The starting design is a nanobody set against acetolactate synthase from Paracoccaceae, or possibly one domain of it.

Target sequence: MMRFVPIMALAVCYGVTAQAGFPKVPSNQMFELFQEGVLDEADNGRVYYLGLIAPEIAKGARVGYEAANKDIDVLCEHYALAKAMVPKDGGTPAHEVIIRLMDRAVEYGEVNPAVRQYMGFFDISKGTCVWH

Starting nanobody: QVQLQESGGGLVQAGGSLRLSCAASGIVSSNSVAAWYRQTPGKQRERIAIIKSDGSTNYVDSVKGRFTISRDDAKNTMYLQMNSLIPEDTAVYYCNLRNFSEDNSNEFWGRGTQVTVSS

Structure prediction before any mutation:
Amino acid sequence: MMRFVPIMALAVCYGVTAQAGFPKVPSNQMFELFQEGVLDEADNGRVYYLGLIAPEIAKGARVGYEAANKDIDVLCEHYALAKAMVPKDGGTPAHEVIIRLMDRAVEYGEVNPAVRQYMGFFDISKGTCVWH
Amino acid sequence: QVQLQESGGGLVQAGGSLRLSCAASGIVSSNSVAAWYRQTPGKQRERIAIIKSDGSTNYVDSVKGRFTISRDDAKNTMYLQMNSLIPEDTAVYYCNLRNFSEDNSNEFWGRGTQVTVSS
Repeated sequence: MMRFVPIMALAVCYGVTAQAGFPKVPSNQMFELFQEGVLDEADNGRVYYLGLIAPEIAKGARVGYEAANKDIDVLCEHYALAKAMVPKDGGTPAHEVIIRLMDRAVEYGEVNPAVRQYMGFFDISKGTCVWH
Repeated sequence: QVQLQESGGGLVQAGGSLRLSCAASGIVSSNSVAAWYRQTPGKQRERIAIIKSDGSTNYVDSVKGRFTISRDDAKNTMYLQMNSLIPEDTAVYYCNLRNFSEDNSNEFWGRGTQVTVSS
């Protein structure tokens, strides 16, 4: 009954990457892709966004702040970086990566105080993930 | 959580100066990252200046040398000093805060302040 089609509506070329596996992360937690895309910030350039549902970061669950940040680091280096530098739309490489882990879905740009989330912001202009 | 309020916008003649302020209410983490964005109608919002927790800054080329971002952590306030303004600087200016805590990490936006530079 449930469909994954609505998740694909975030950006022009999202559908294919919803099927890709994620790398193993230090906490061993699992992720579900919610949103993935490239944002155009004019003179600032392009930004790759990765929004993942991560149930194990929820309040009272097993993955906390420090462990989640280590997972985000791996997600940037071993998943997001390559996609940001060679975007599916064939456009200019992104120079920044944003990764959001959330215990339940929140659209990019929305704020829900009830949602547990951890975010990473990376400068990738030198070909590696550097935390802002 | 954190709320941001910009002030200091308005109408100024080309060549003039303005100082924007952004006051934060709530708990701001010591590793927070602050930025100014601007947006003209029909265009995407762009980050024009960023200041990291270690005090390092970066600017887009169009404002480099004319604009200065700063922060006063004791007042939970950040600033944008805008000098040598040109009509192309006309935009809504937004402050942005990336706040990190053990309970939550999030990105917060102000409501924006209009800057209009007349020729």

Residues are numbered sequentially along each chain, not by an antibody scheme. All structures and effects here are computed, and none has been confirmed by experiment.

The binder's CDR3 runs along the target's V115 to F121 stretch, with S105 pairing backbone to backbone with target Q117, and R98, F100 and E107 resting on target F121. In CDR2, I50 and K52 touch the target's C-terminal H132. Framework residues meet the target's D40 to N44 segment, and binder R47 and R98 form salt bridges with target E96. Each mutant is compared with the parent, the best design so far.

## Mutant 1

Problem: What does F100->P + S105->Q do in CDR3?

Solution: It is predicted to destabilize the complex greatly. In the parent, binder F100 lies against target F121, and S105 against target Q117 and Y118. The mutant cannot be placed reliably, so its contacts are unknown. Proline removes an aromatic ring and restricts the backbone, but either replacement could be responsible.

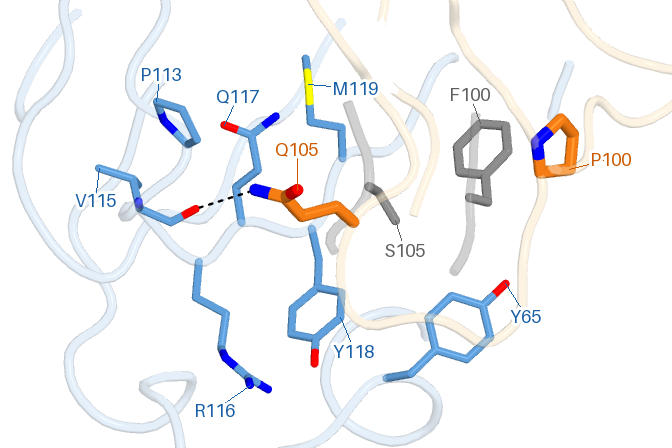
F100->P + S105->Q near target Y65 and Q117 to M119, with old side chains gray, new ones orange and target residues blue. In every panel, a dashed line is a polar contact in that particular model; the text goes by what most predictions agree on, which may be fewer bonds.

## Mutant 2

Problem: How does N58->T in CDR2 + N106->Q in CDR3 fare?

Solution: The modelled interaction gets much weaker. Binder N58 has no lasting contact, while N106 hydrogen-bonds to target Q117. Glutamine's longer reach may fit poorly there, but no dependable pose emerges to show it.

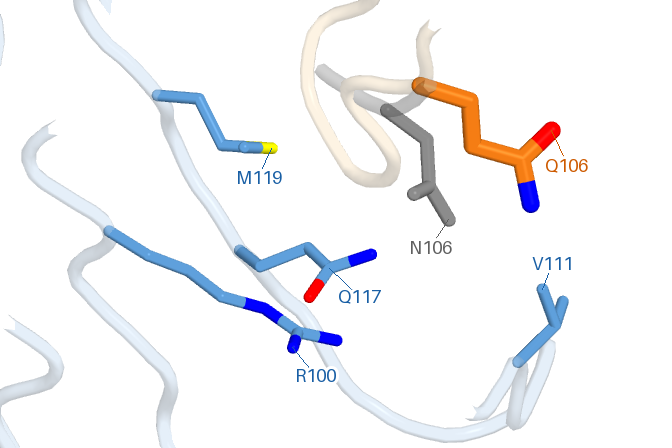
N106->Q with target R100, V111, Q117 and M119.

## Mutant 3

Problem: What follows from S53->R alone, in CDR2?

Solution: The modelled interaction gets stronger. The serine makes no consistent contact, whereas arginine lies against target W131 and H132 and forms a backbone-to-backbone hydrogen bond with H132. A long, positive side chain plausibly suits these aromatic rings at the chain's end. Binder N31 loses its hydrogen bond to target Y65, yet this mutant becomes the parent.

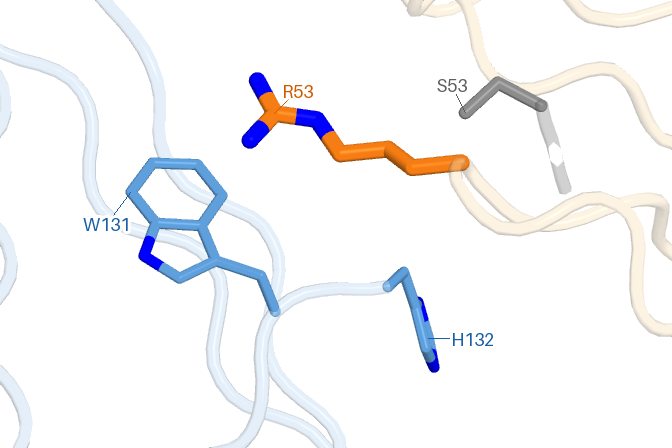
S53->R with target W131 and H132.

## Mutant 4

Problem: What is the effect of N104->A in CDR3?

Solution: This replacement is predicted to destabilize the complex. The asparagine hydrogen-bonds to the target backbone at V115 and Q117, while alanine only grazes target Q117 and Y118. Binder E102 also leaves target Y65, suggesting that the amide helps hold the loop in place.

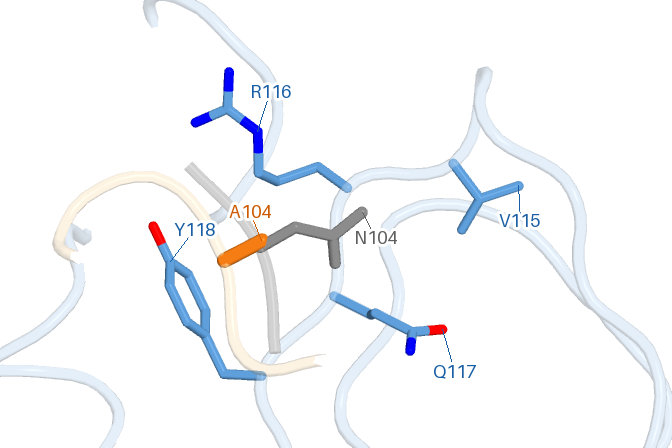
N104->A with target V115, R116, Q117 and Y118.

## Mutant 5

Problem: What happens with A34->G in CDR1 + N106->G in CDR3?

Solution: Predicted stability is about the same, and the parent stays. Position 34 has no regular contact either way, and G106 gives up the hydrogen bond to target Q117. Binder F100 gains contacts with target Y65 and W131, while I50 loses target H132 and R53 loses W131 and its bond to H132. The gains and losses may cancel.

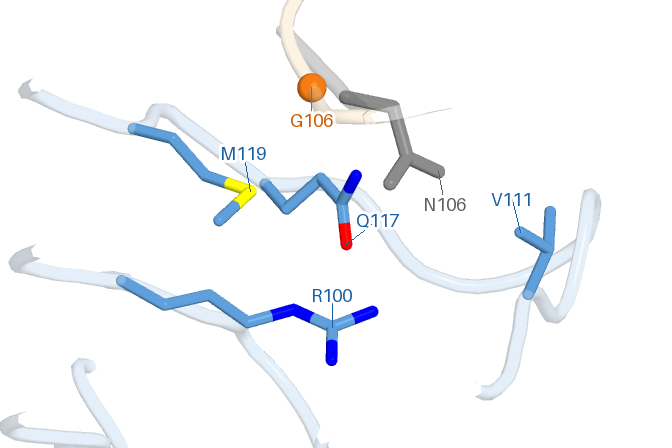
N106->G with target R100, V111, Q117 and M119.

## Mutant 6

Problem: How does CDR3 respond to E102->D + S105->T?

Solution: A large destabilization is predicted. The shorter D102 keeps its backbone bond to target Y118 but no longer rests on Y65. T105 retains the serine's contacts and adds a bond to the target's M119 backbone. Elsewhere, binder R98 loses target H132, and E107 loses target Y108 and F121, so the cost may be spread along the loop.

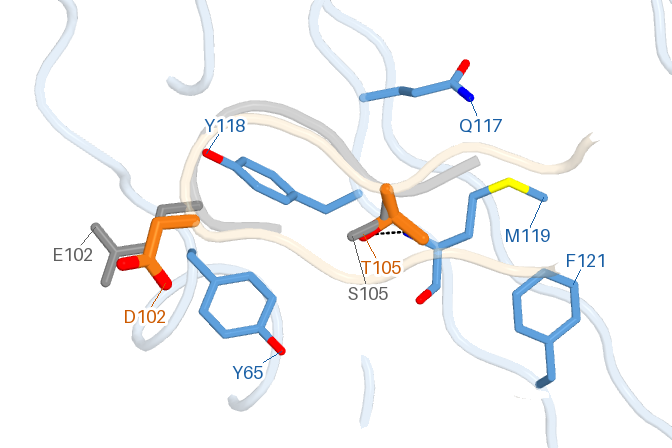
E102->D + S105->T with target Y65, Q117, Y118, M119 and F121.

## Mutant 7

Problem: What comes of F100->M + D103->Y in CDR3?

Solution: The modelled interaction becomes far weaker. Binder M100 still lies on target F121, and Y103 keeps the backbone hydrogen bond to target R116, so the contacts do not explain the result. Losing a ring beside F121 or a negative charge near R116 might matter.

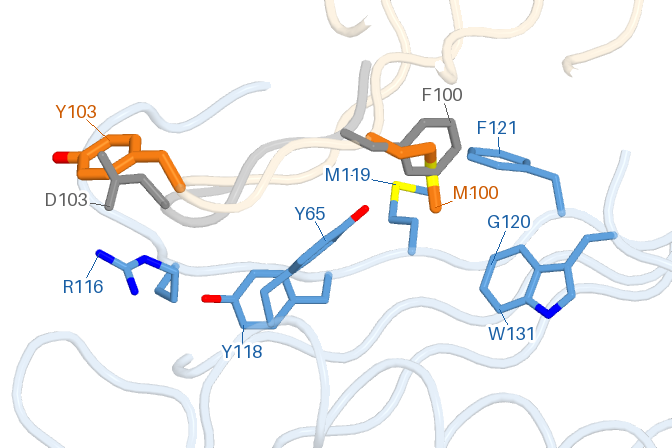
F100->M + D103->Y with target Y65, R116, F121 and W131.

## Mutant 8

Problem: What does I50->L + R53->W do in CDR2?

Solution: The pair is predicted to destabilize the complex severely. Binder I50 touches target H132, and R53 both W131 and H132, but neither new residue holds a contact. R98 loses its bond to H132 too. An aromatic ring at 53 is apparently not enough to engage this patch, at least alongside L50.

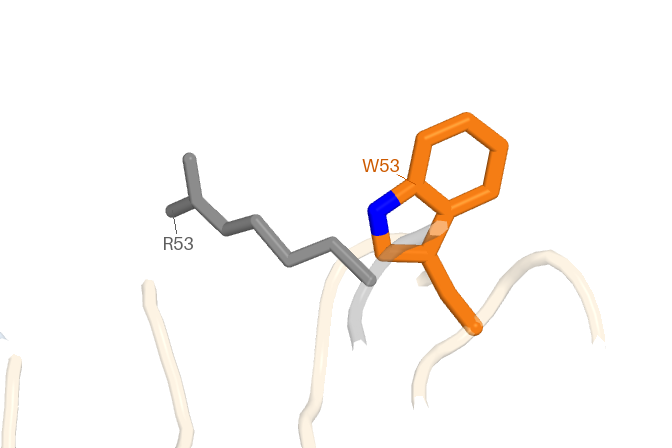
R53->W, with the old binder laid onto the new pose and no target residue near enough to draw.

## Mutant 9

Problem: How does K52->L in CDR2 + N106->G in CDR3 compare?

Solution: It is predicted to stabilize the complex, and both replacements carry forward. L52 stays against target H132 but gives up lysine's salt bridge to target D123, and G106 only brushes target Q117 and M119. Binder I50 and R53 loosen from the target's C-terminus, while Q1 gains target P113 and V60 and S62 gain target D43. Since N106->G beside A34->G changes little, leucine's nonpolar surface may be what helps, though no mutant isolates it.

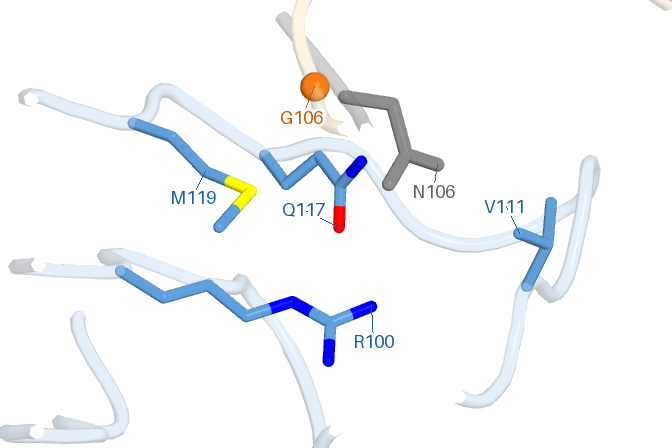
N106->G with target R100, V111, Q117 and M119.

## Mutant 10

Problem: What is the result of S101->W + E102->Q in CDR3?

Solution: The modelled interaction weakens. Despite its size, W101 hardly meets target Y65, much like the serine, and Q102 rests on Y65 as glutamate does. The framework gains contacts with target L39 to E41, but binder R98 loses its bond to target H132. These changes give no clear cause.

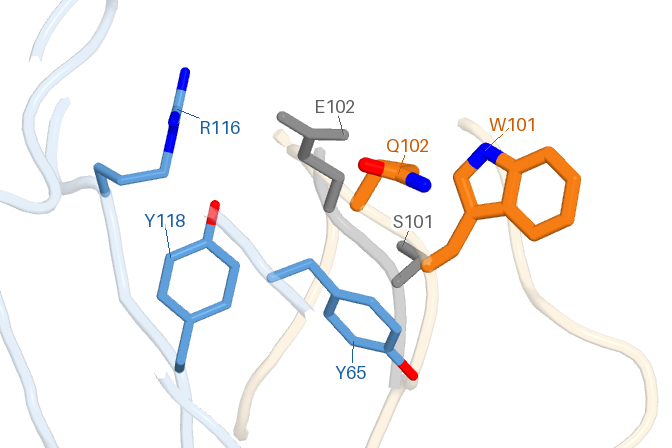
S101->W + E102->Q with target Y65, R116 and Y118.

## Mutant 11

Problem: What happens when CDR2 takes L52->R + R53->S?

Solution: Predicted stability falls steeply. L52's contact with target H132 disappears, as does R53's light touch on W131 and H132. The binder shifts, and its R47 loses the salt bridge to target E96. An arginine at 52 does not seem to stand in for one at 53.

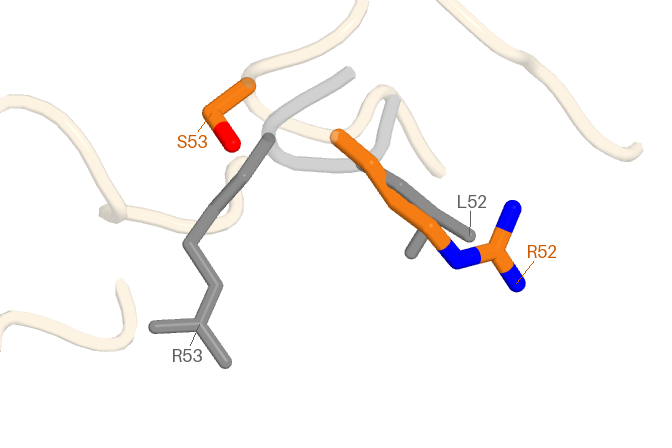
L52->R + R53->S, with the old binder laid onto the new pose and no target residue near enough to draw.

## Mutant 12

Problem: How does V33->I in CDR1 + S105->T in CDR3 fare?

Solution: The complex is predicted to be destabilized. I33 meets target H132 more fully than valine, and T105 adds target M119 to its contacts with Q117 and Y118. However, binder R98 and F100 lose hydrogen bonds to target H132 and Y65, respectively. The added bulk may displace these neighbours.

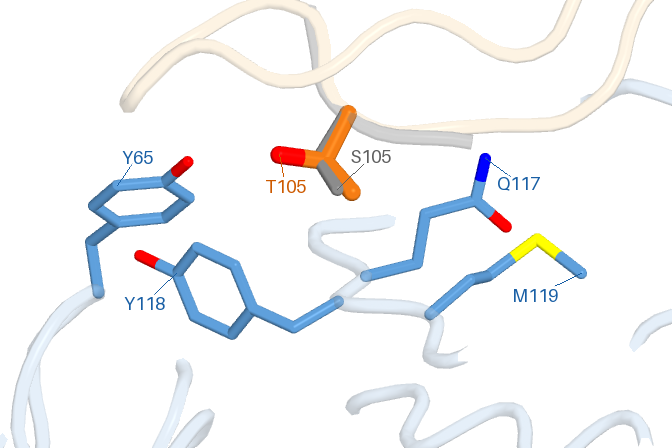
S105->T with target Y65, Q117, Y118 and M119.

## Mutant 13

Problem: What follows from I50->V in CDR2 + F108->L in CDR3?

Solution: The modelled interaction gets considerably weaker. Binder I50 skims target H132 and F108 rests on target V111, but neither smaller side chain keeps its contact. The pose moves, taking L52 and R98 off target H132. Hydrophobic bulk at one or both positions may help seat the binder.

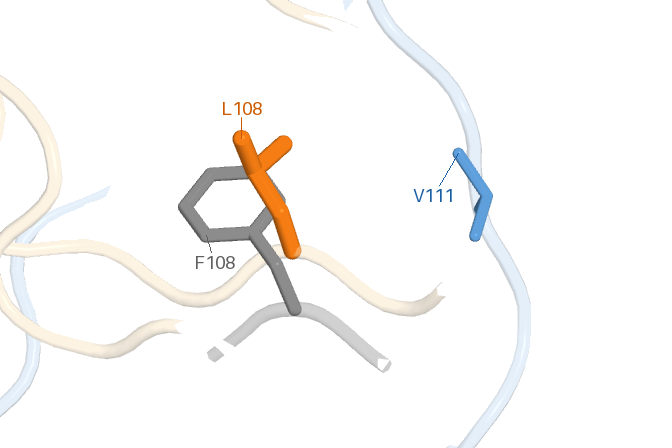
F108->L with target V111.

## Mutant 14

Problem: What does N58->D in CDR2 + N99->D in CDR3 do?

Solution: The modelled interaction grows stronger, and this mutant becomes the parent. Neither asparagine has a lasting contact, and of the aspartates only D99 grazes the target, at M119. The binder resettles: its Q44 and R45 bond to the target backbone at D40 and G109, respectively, while R98 lets go of target E96 and H132. The benefit is probably indirect and cannot be assigned to either replacement.

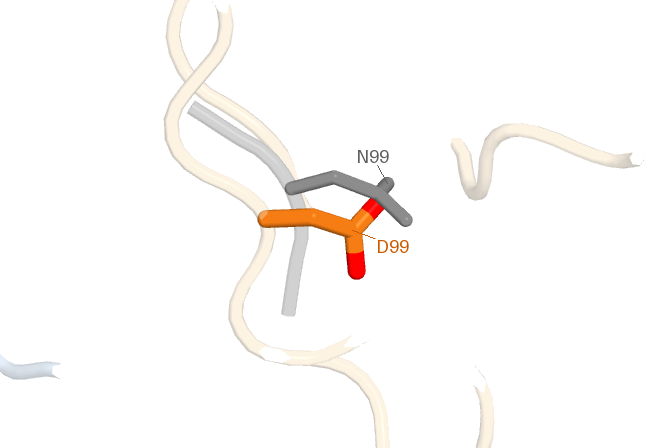
N99->D, with no target residue near enough to draw.

## Mutant 15

Problem: What is the effect of S105->I + E107->I in CDR3?

Solution: A large loss of stability is predicted. In the parent, S105 hydrogen-bonds to the target's M119 backbone, and E107 lies against target R100 and Y108. The mutant has no trustworthy pose. Isoleucine offers neither a hydroxyl nor a charge to complement target R100, which may explain the loss.

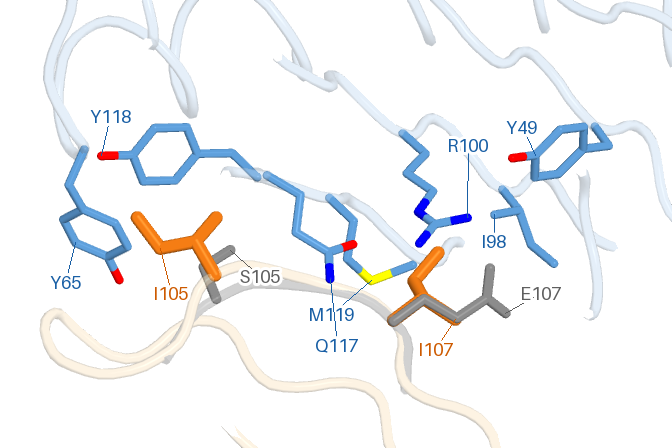
S105->I + E107->I laid onto the parent's pose, with target Y65, R100, Q117, Y118 and M119.

## Mutant 16

Problem: How does CDR3 respond to S101->Y + S105->D?

Solution: The modelled interaction ends up much weaker. Y101 hardly touches target Y65 and Y118, while D105 keeps the serine's contacts and adds backbone bonds to target Q117. The binder shifts, losing the Q44 and R45 bonds to target D40 and G109, and V33's contact with target H132. The local gains apparently do not repay these losses.

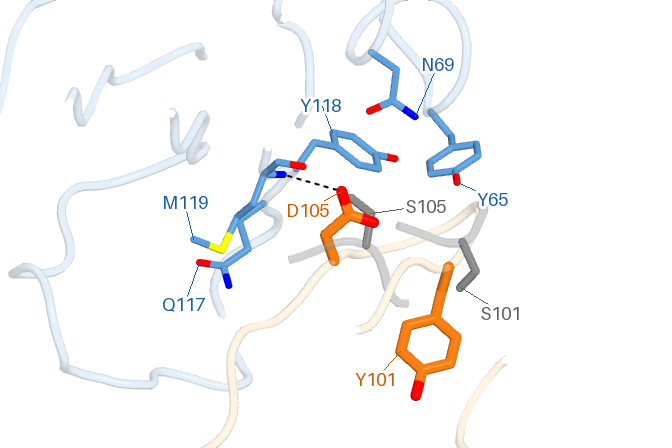
S101->Y + S105->D with target Y65, N69, Q117, Y118 and M119.

## The resulting design

The best design is mutant 14, carrying K52->L + S53->R + N58->D + N99->D + N106->G. Its interface is confidently modelled, and its predicted interaction is far stronger than the starting design's.

Final sequence: QVQLQESGGGLVQAGGSLRLSCAASGIVSSNSVAAWYRQTPGKQRERIAIILRDGSTDYVDSVKGRFTISRDDAKNTMYLQMNSLIPEDTAVYYCNLRDFSEDNSGEFWGRGTQVTVSS

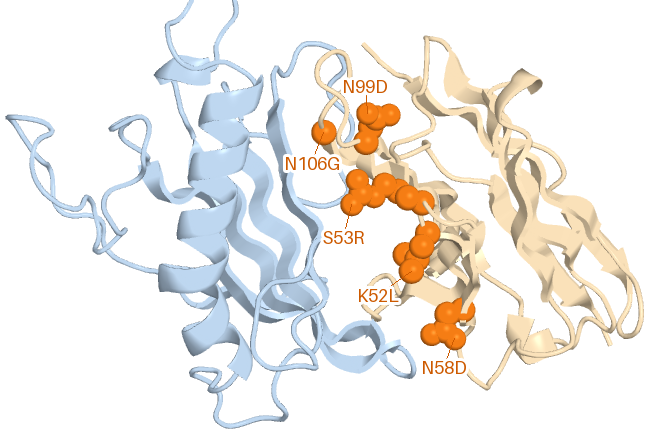
The whole final complex, with the target pale blue, the binder pale orange and side chains that differ from the start as orange spheres.

## What this target wants

The predictions favor a CDR3 laid along target Q117 to F121. In the final model, binder F100 covers target M119, F121 and W131, R98 lies on M119 and F121, E102 rests on target Y65, and E107 meets target R100 and Y108. They favor keeping these side chains, along with an amide at 104, the small hydroxyl of S105 and the ring of F108. Glycine is tolerated at 106.

At target W131 and H132, the predictions favor arginine at binder position 53 and nonpolar V33, I50 and L52 nearby. The framework also carries the interface, with binder R47 pairing with target E96, and Q44 and R45 bonding to the target backbone. Aspartates at 58 and 99 are favored together, although they make almost no direct contact.

The predictions argue against replacing F100 or I50, enlarging S105, putting bulky aromatics at 101 or removing R53. These warnings come from paired replacements, so individual blame is uncertain. Only the benefit of S53->R and the cost of N104->A are seen in isolation.